The starting design is a nanobody (VHH) of 126 residues, set against a cupin domain-containing protein from Pseudomonadota. The target sequence may represent just one domain of that protein.

Target sequence: MIIFDEAASVELAPWPELAELSFVRVLDGSPVHKGVHLFGDFNSPLQAGVWECSEGKFKYTYPGNEICVIVEGMVDIIDMSGHVTALKAGSVFFTIKGESVVWDIKKKIRKIFMVS

Starting design: QVQLQESGGGLVMTGGSLRLSCAVSGRIFSSLFVAWFRQAPGKEREFVSGMFWGTGTTYSADSVKDRFTISRDKTKNTVYLQMNSLKPEDTAVYYCAAKYIIGGDESLDEDSFKYWGQGTQVTVSS

Here is the predicted structure of the unmutated complex.
């Protein structure tokens, strides 16, 4: 059992730039992301942690199944039909491997994530 | 950005050994996955062996897993492919390639790799 009591304040490390990822296309701005694993690591089939990303807009094609809880910030999620859903603190967001959405981050996002 | 430079290719007799090197430069994160691909004349480029930079976990194609070993030296930022018991069918241009693994990415398809070296020729003679 792992407790994420400090998710809002845990220190995060730089990750490779979003534009370096084959499944990401940056559309606007210069979003910068950081993260930390609380369970597993990048090559674990099951992994969980905290992630943060500054304002900007990017298309993300999910390479794995992911659930996340927004801890802080504001983002519009735009699906491939153009439908916009606004997320904020307390929002829960689940995606299936292969789905594409656009993240339009309006205020720096911090989230708890699990990938499997 | 990551840059890759292969070396160590050449001519070797059947049954011989050769070690390829891939020098990795630029900004390296633990999520980097470095792989060797090869392309024989008239064939599609195929995955040979790959390795997670951070954990050292390796993967190899079944056709080479008993003869080829991938390794790294973090102090020299270099990935090696040790090729033993070489056969004429191992003749190919060998490429070093790399990608960052984030979000559960498990693809080994060549088009998912963002960084490529120039290739080095390996020729195995009878």
């Amino acid at each position: 059992m792992i407790i994420f009591d400090e998710a809002a304040s845990v220190e995060l490390a730089p990750w490779p730039e979003l534009a370096e990822l084959s499944f990401v296309r940056v559309l606007d701005g210069s979003p910068v992301h950081k993260g930390v694993h609380l369970f597993g690591d990048f090559n674990s089939p099951l992994q969980a942690g905290v992630w943060e990303c500054s304002e900007g807009k990017f298309k993300y094609t999910y390479p794995g199944n992911e659930i996340c809880v927004i801890v802080e910030g504001m983002v519009d999620i735009i699906d491939m039909s153009g439908h916009v859903t606004a997320l904020k603190a307390g929002s829960v967001f689940f995606t299936i491997k292969g789905e594409s959405v656009v993240w339009d981050i309006k205020k720096k996002i911090r989230k708890i994530f699990m990938v499997s | 950005q990551v840059q890759l430079q292969e070396s160590g290719g050449g001519l070797v007799m059947t049954g011989g050994s050769l070690r390829l090197s891939c020098a990795v430069s630029g900004r390296i994160f633990s999520s980097l996955f470095v792989a060797w691909f090869r392309q024989a004349p008239g064939k599609e480029r195929e995955f040979v062996s790959g390795m997670f930079w951070g954990t050292g976990t390796t993967y190899s194609a079944d056709s080479v897993k008993d003869r080829f070993t991938i390794s790294r030296d973090k102090t020299k930022n270099t990935v090696y492919l040790q090729m033993n018991s070489l056969k004429p069918e191992d003749t190919a241009v060998y490429y070093c390639a790399a990608k960052y693994i984030i979000g559960g990415d498990e693809s080994l398809d060549e088009d998912s790799f963002k960084y490529w070296g120039q290739g080095t020729q390996v020729t195995v003679s009878s």

Structures and outcomes alike are computed, not measured: a model's judgement of the interface stands in for binding. Numbering runs sequentially along each chain and follows no antibody scheme.

The nanobody sits on a site made mostly of loops. In its CDR1, Phe29 lies against the target's Pro14, Trp15 and Pro16, and Ser31 meets target Phe42. In CDR2, Phe52 rests on target Asn43, and Thr55 hydrogen-bonds to it.

CDR3 supplies the rest. Tyr100 covers target Pro16 and Glu20, while Ile102 nestles among target Trp15, Pro16, Leu21 and Phe42. Gly103 forms a backbone-to-backbone hydrogen bond with target Gly64, and Asp105 leans on target Phe23 and Pro63. Lys114 and Tyr115 hydrogen-bond to a target helix, at the backbone of Ala19 and at Glu20 respectively.

Every change below is made in the nanobody. Each variant is built from and compared with the current lead, which at first is the starting design.

## Variant 1: Ser31Lys

The change Ser31Lys, in CDR1, underperforms the starting design in silico by a wide margin. Serine fits against target Phe42, whereas the lysine variant cannot be placed on the target with confidence. A long, charged side chain is probably hard to accommodate beside this nonpolar surface. Ser31 stays.

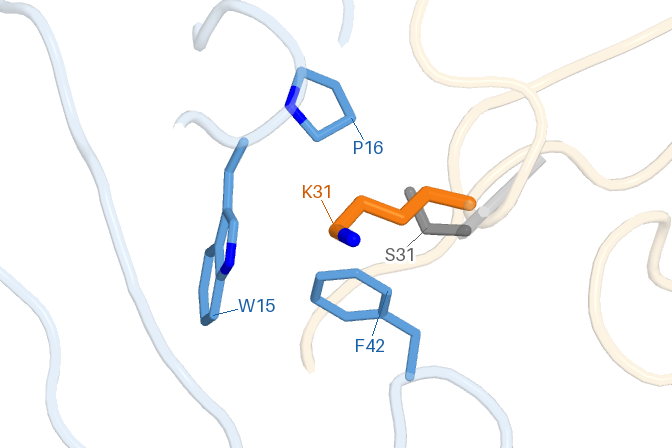
Ser31Lys near target Trp15, Pro16 and Phe42, with the old side chain gray, the new one orange and target residues blue, as in all the close-ups. Dashes in these pictures mark polar contacts in a single prediction; only those that persist from model to model count as bonds in the text.

## Variant 2: Ser30Tyr and Ile101Val

Together, Ser30Tyr in CDR1 and Ile101Val in CDR3 are expected to reduce affinity sharply. Both original residues only graze target Phe42, and the variant has no reliable bound arrangement. Tyrosine adds considerable bulk and valine removes a methyl group, but the light original contacts do not explain so large a loss. Neither change is kept.

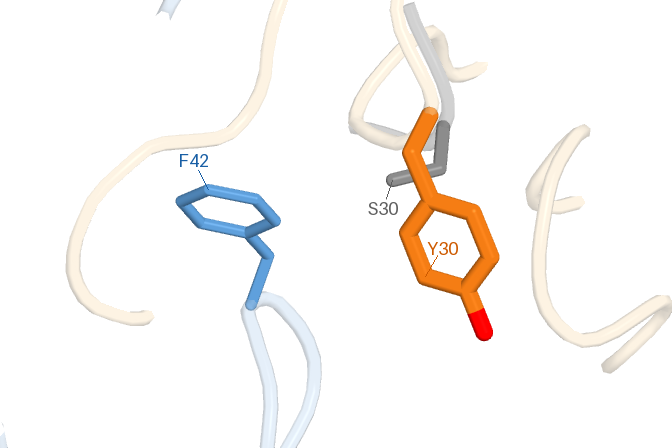
Ser30Tyr beside target Phe42, with the variant laid onto the earlier design's pose.

## Variant 3: Thr57Ile and Gly103Pro

Pairing Thr57Ile in CDR2 with Gly103Pro in CDR3 gives a variant that greatly underperforms in silico. Thr57 merely brushes target Asn43, while Gly103 makes the backbone hydrogen bond to target Gly64. With both replaced, the placement becomes uncertain. Proline lacks a backbone NH and restricts the shape of a loop, which makes it the likelier cause, though the pair does not isolate it. Both are dropped.

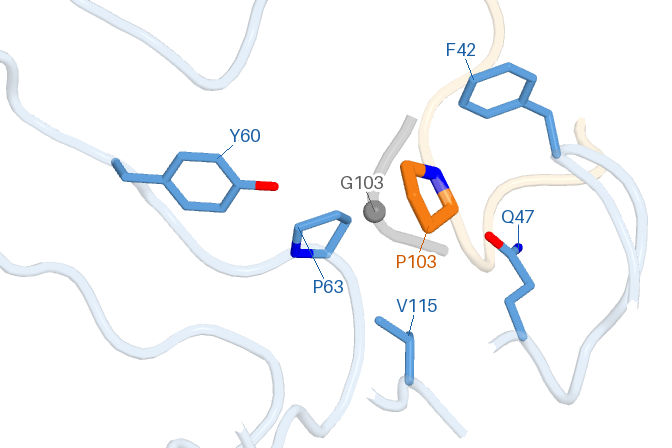
Gly103Pro with target Phe42, Gln47, Tyr60, Pro63 and Val115.

## Variant 4: Asp105Gln

A large reduction in affinity is expected from Asp105Gln, in CDR3. Aspartate lies against target Phe23 and Pro63, and with glutamine the model finds no convincing complex. The new side chain is longer and neutral, so either the fit or a role of the charge in shaping the loop may be lost. Asp105 is retained.

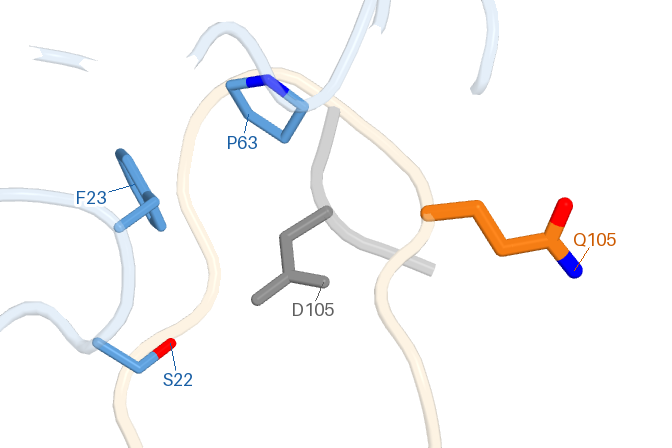
Asp105Gln with target Ser22, Phe23 and Pro63.

## Variant 5: Thr55Glu

With Thr55Glu, in CDR2, predicted affinity is about unchanged. Threonine's hydrogen bond to target Asn43 gives way to a glutamate close to the like-charged target Asp41. Both effects look unfavorable, so the tolerance suggests that this position contributes little. The starting design remains the current lead.

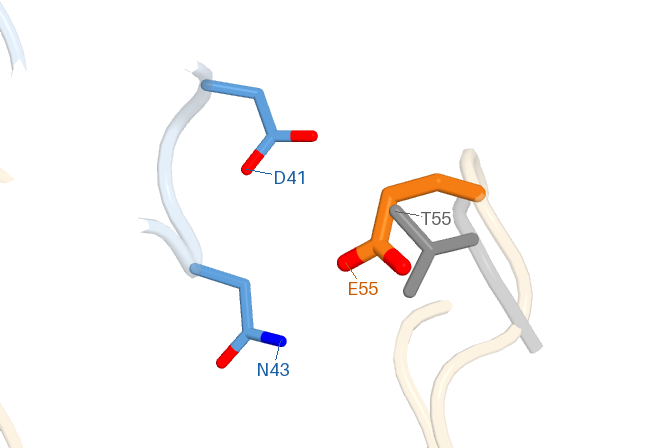
Thr55Glu with target Asp41 and Asn43.

## Variant 6: Ile102Leu and Glu106Arg

Two CDR3 changes, Ile102Leu and Glu106Arg, together outperform the current lead in silico. Leucine keeps isoleucine's contacts with target Trp15, Leu21 and Phe42, but gives up Pro16. Glu106 has no lasting contact, whereas arginine reaches the backbone of target Asn43 and hydrogen-bonds to it. Elsewhere, the nanobody's Ile101 settles against target Phe42, and its Tyr115 against target Glu20.

Arginine is a long hydrogen-bond donor, well suited to an exposed backbone carbonyl, and leucine may fit the hydrophobic patch differently. The credit cannot be divided, and both changes enter the current lead.

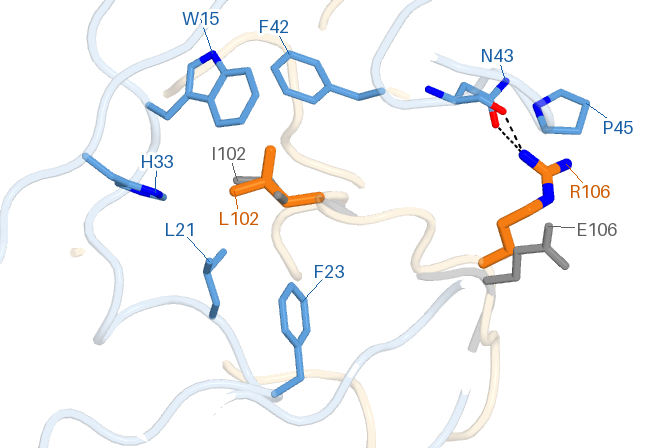
Ile102Leu and Glu106Arg with target Trp15, Leu21, Phe23, His33, Phe42, Asn43 and Pro45.

## Variant 7: Phe52Arg and Asp105Thr

Combining Phe52Arg in CDR2 with Asp105Thr in CDR3 is expected to reduce affinity severely. In the current lead, Phe52 meets target Asn43, and Asp105 meets target Phe23 and Pro63. The variant yields no trustworthy placement. Variant 4 makes the loss of aspartate a plausible cause, but a large cation at position 52 could also contribute. The pair is discarded.

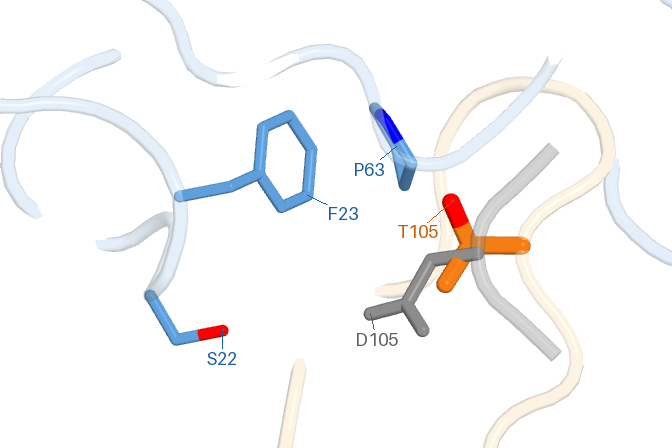
Asp105Thr with target Ser22, Phe23 and Pro63, the variant laid onto the earlier design's pose.

## Variant 8: Phe52Ser

On its own, Phe52Ser is expected to enhance affinity. Serine still touches target Asn43, as phenylalanine does, but the surroundings shift. The nanobody's Ile101 now reaches target Asn43 too. In CDR1, Phe29 leaves target Pro14, Trp15 and Pro16, while Ile28 and Ser31 take up contact with that Pro16.

A small polar side chain may suit the asparagine better than a bulky ring, and may leave room for the neighboring loops to settle. Ser52 joins the current lead.

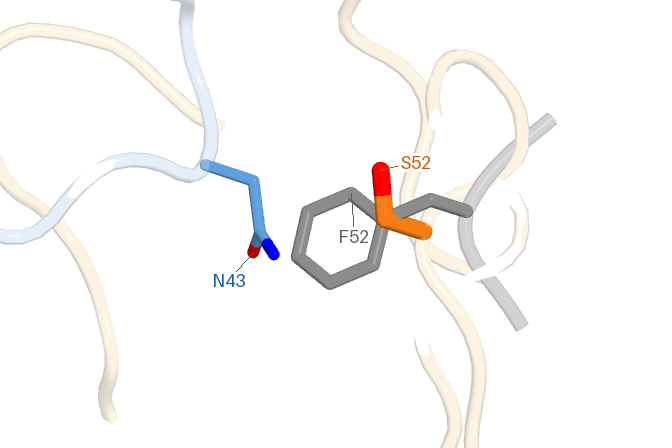
Phe52Ser beside target Asn43.

## Variant 9: Arg27Glu and Tyr100Ser

The variant carrying Arg27Glu in CDR1 and Tyr100Ser in CDR3 underperforms heavily in silico. In the current lead, Arg27 forms a salt bridge with target Glu17, and Tyr100 lies across target Pro16 and Glu20. After the changes, no dependable complex emerges. Glutamate could turn attraction into repulsion, and serine cannot cover a proline as an aromatic ring does. Either might be responsible, and neither is carried forward.

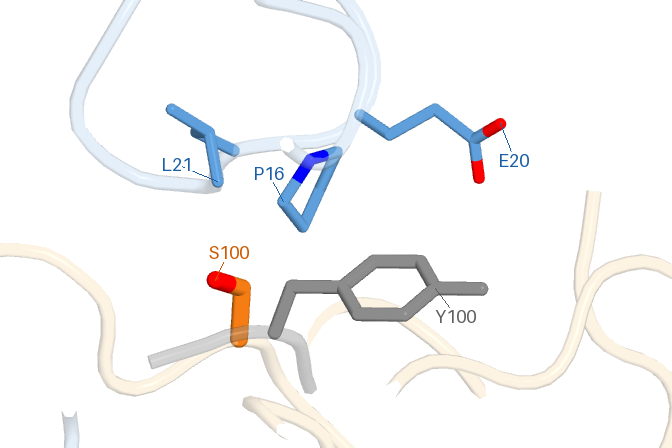
Tyr100Ser with target Pro16, Glu20 and Leu21, the variant laid onto the earlier design's pose.

## Variant 10: Lys114Leu

In silico, the CDR3 change Lys114Leu performs about level with the current lead. Leucine loses lysine's hydrogen bond to the backbone of target Ala19, but keeps contact with target Glu20 and adds Ser22. The nanobody's Phe29 returns to target Pro14, Trp15 and Pro16, as its Ile28 and Ser31 leave that Pro16 and its Ser52 leaves target Asn43.

Nonpolar contact seems able to replace the hydrogen bond, and CDR1 appears to have alternative ways of sitting. With no gain, Lys114 stays.

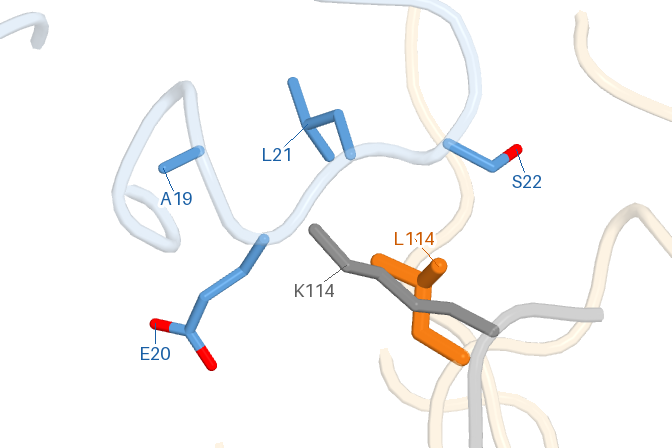
Lys114Leu with target Ala19, Glu20, Leu21 and Ser22.

## Variant 11: Gly103Trp

Gly103Trp, in CDR3, is expected to reduce affinity drastically. Glycine brings its backbone close enough to bond with that of target Gly64, but the tryptophan variant has no well-defined position on the target. As with proline in variant 3, the replacement probably demands space or a backbone shape that this close approach cannot provide. Gly103 remains.

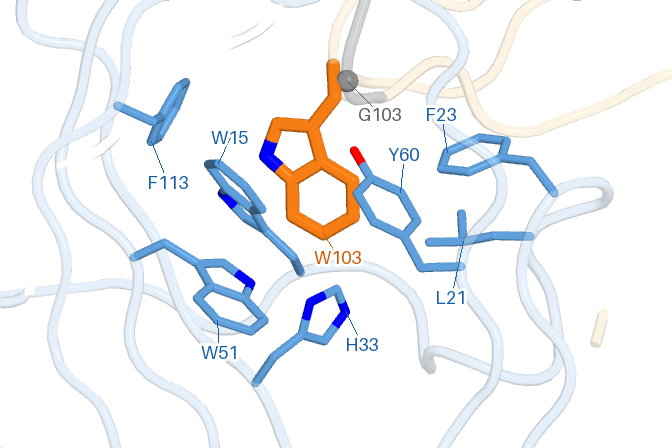
Gly103Trp with target Trp15, Leu21, Phe23, His33, Trp51, Tyr60 and Phe113.

## Variant 12: Arg27Thr

The CDR1 change Arg27Thr leaves predicted affinity much as it is. The salt bridge to target Glu17 disappears, and threonine makes no persistent contact in its place. The bridge thus seems dispensable, as solvent-exposed ion pairs often are. This points toward Tyr100Ser as the problem in variant 9, although repulsion from Glu27 remains possible. The current lead keeps Arg27.

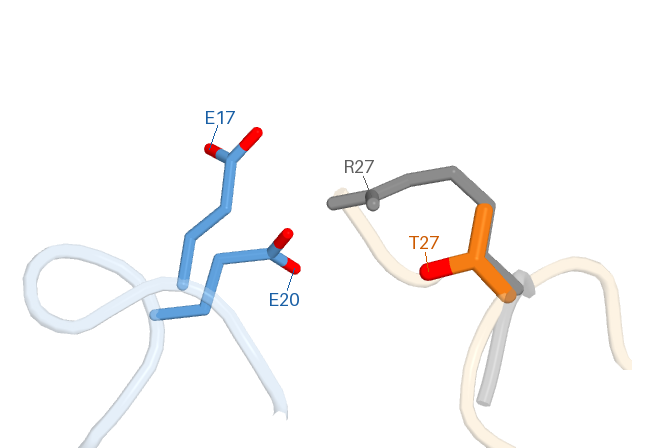
Arg27Thr with target Glu17 and Glu20.

## Variant 13: Tyr100His and Asp105Gly

With Tyr100His and Asp105Gly, both in CDR3, the design underperforms in silico. Histidine preserves tyrosine's contact with target Pro16 but trades Glu20 for Leu21. Glycine loses target Phe23 and only skims Pro63. The nanobody's Phe29 regains target Trp15 and Pro16, and its Thr57 hydrogen-bonds to target Asn43. Meanwhile Ile28 and Ser31 lose target Pro16, and Ser52 loses target Asn43.

A smaller ring and a missing side chain plausibly cover the target less well, though their shares of the loss are unknown. Neither change is adopted.

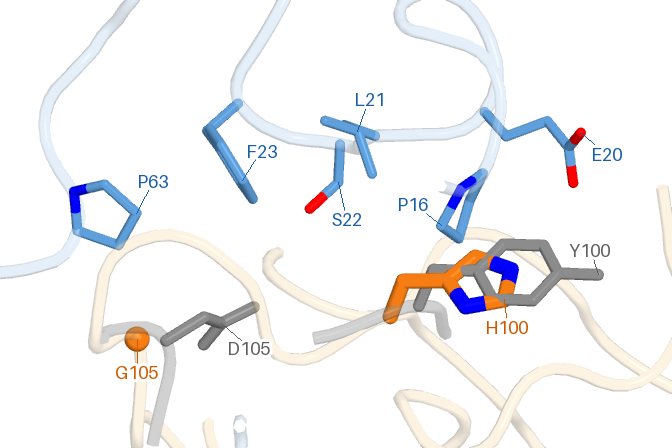
Tyr100His and Asp105Gly with target Pro16, Glu20, Leu21, Ser22, Phe23 and Pro63.

## Variant 14: Ser112Gln and Tyr115Arg

Ser112Gln and Tyr115Arg, late in CDR3, are together expected to reduce affinity greatly. Ser112 bonds through its backbone to target Ser22, and glutamine also hydrogen-bonds to that residue. Arginine replaces tyrosine's hydrogen bond to target Glu20 with a salt bridge. The nanobody's Lys114 gains contact with target Ser22, while its Gln1 loses a backbone hydrogen bond to target Glu20.

These exchanges look reasonable and do not account for the size of the loss. A new salt bridge is no guarantee of improvement, and both changes are set aside.

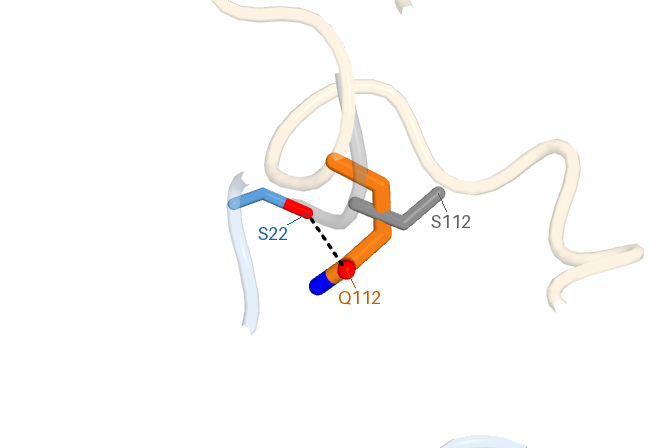
Ser112Gln beside target Ser22.

## Variant 15: Thr55Ser and Leu102Met

Thr55Ser in CDR2, combined with Leu102Met in CDR3, outperforms the current lead in silico. By this stage Thr55 only brushes target Asp41 and Asn43, and serine does the same. Leu102 touches target Trp15, Leu21, Phe23 and Phe42. Methionine keeps all of these and extends to target His33 and Tyr60.

Its flexible, unbranched side chain can reach farther into an aromatic pocket, and sulfur interacts well with rings. Methionine is therefore the likelier source of the gain, though it is not tested alone. Both changes pass into the current lead.

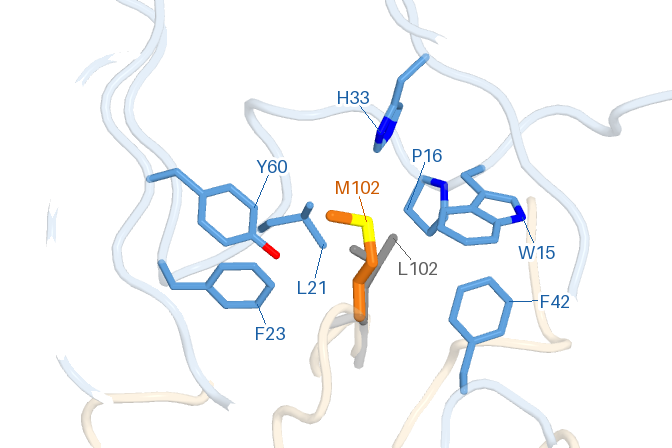
Leu102Met with target Trp15, Pro16, Leu21, Phe23, His33, Phe42 and Tyr60.

## Variant 16: Ser52Asn and Ser112Asp

Reduced affinity is expected when Ser52Asn in CDR2 accompanies Ser112Asp in CDR3. Asparagine keeps the contact with target Asn43, but Asp112 loses the backbone hydrogen bond to target Ser22 and hardly meets it. Elsewhere, the nanobody's Arg27 loses its salt bridge to target Glu17, Met102 loses target Phe42, and Arg106 loses target Pro45. Such scattered losses suggest a small shift of the whole interface, which either change could cause. Both serines stay.

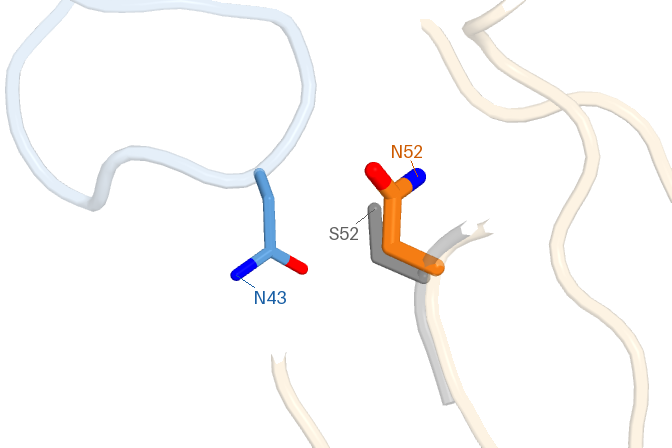
Ser52Asn beside target Asn43.

## The resulting design

The best design overall is variant 15, which far outperforms the starting design in silico and has a confidently predicted interface. It differs from the start by Phe52Ser, Thr55Ser, Ile102Met and Glu106Arg.

Final design: QVQLQESGGGLVMTGGSLRLSCAVSGRIFSSLFVAWFRQAPGKEREFVSGMSWGSGTTYSADSVKDRFTISRDKTKNTVYLQMNSLKPEDTAVYYCAAKYIMGGDRSLDEDSFKYWGQGTQVTVSS

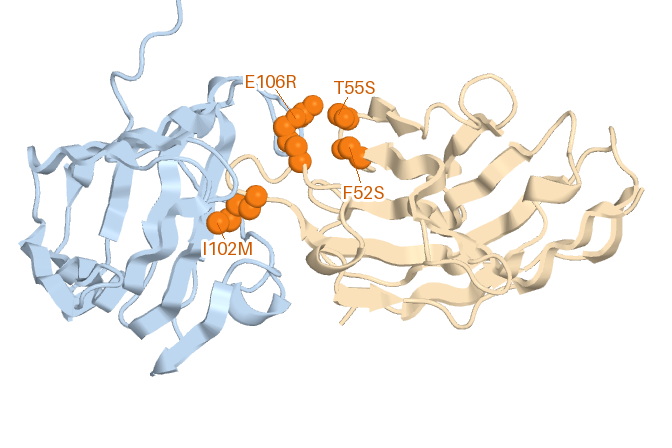
The whole final complex, with the target pale blue, the binder pale orange and the side chains that differ from the start as orange spheres.

## What this target wants from a binder

The predictions favor an interface carried by CDR3. At its center, nanobody position 102 suits a flexible hydrophobic side chain, with methionine reaching target Trp15, Leu21, Phe23, His33, Phe42 and Tyr60. They favor glycine at 103 for the backbone bond to target Gly64, and aspartate at 105 against target Phe23 and Pro63. With less certainty, because these positions change only in pairs, they also favor Tyr100 over target Pro16, Arg106 at the backbone of target Asn43, Ser112 at target Ser22 and Tyr115 at target Glu20.

Outside CDR3, the predictions favor small side chains at nanobody positions 31 and 52, where serines face target Phe42 and Asn43. Positions 27, 55 and 114 are more forgiving, each giving up a polar contact at little predicted cost. The clearest things to avoid are lysine at 31, bulk at 103 and glutamine in place of Asp105. Overall, the predictions favor a close fit to the aromatic pocket and the backbone beside it over added charge pairs.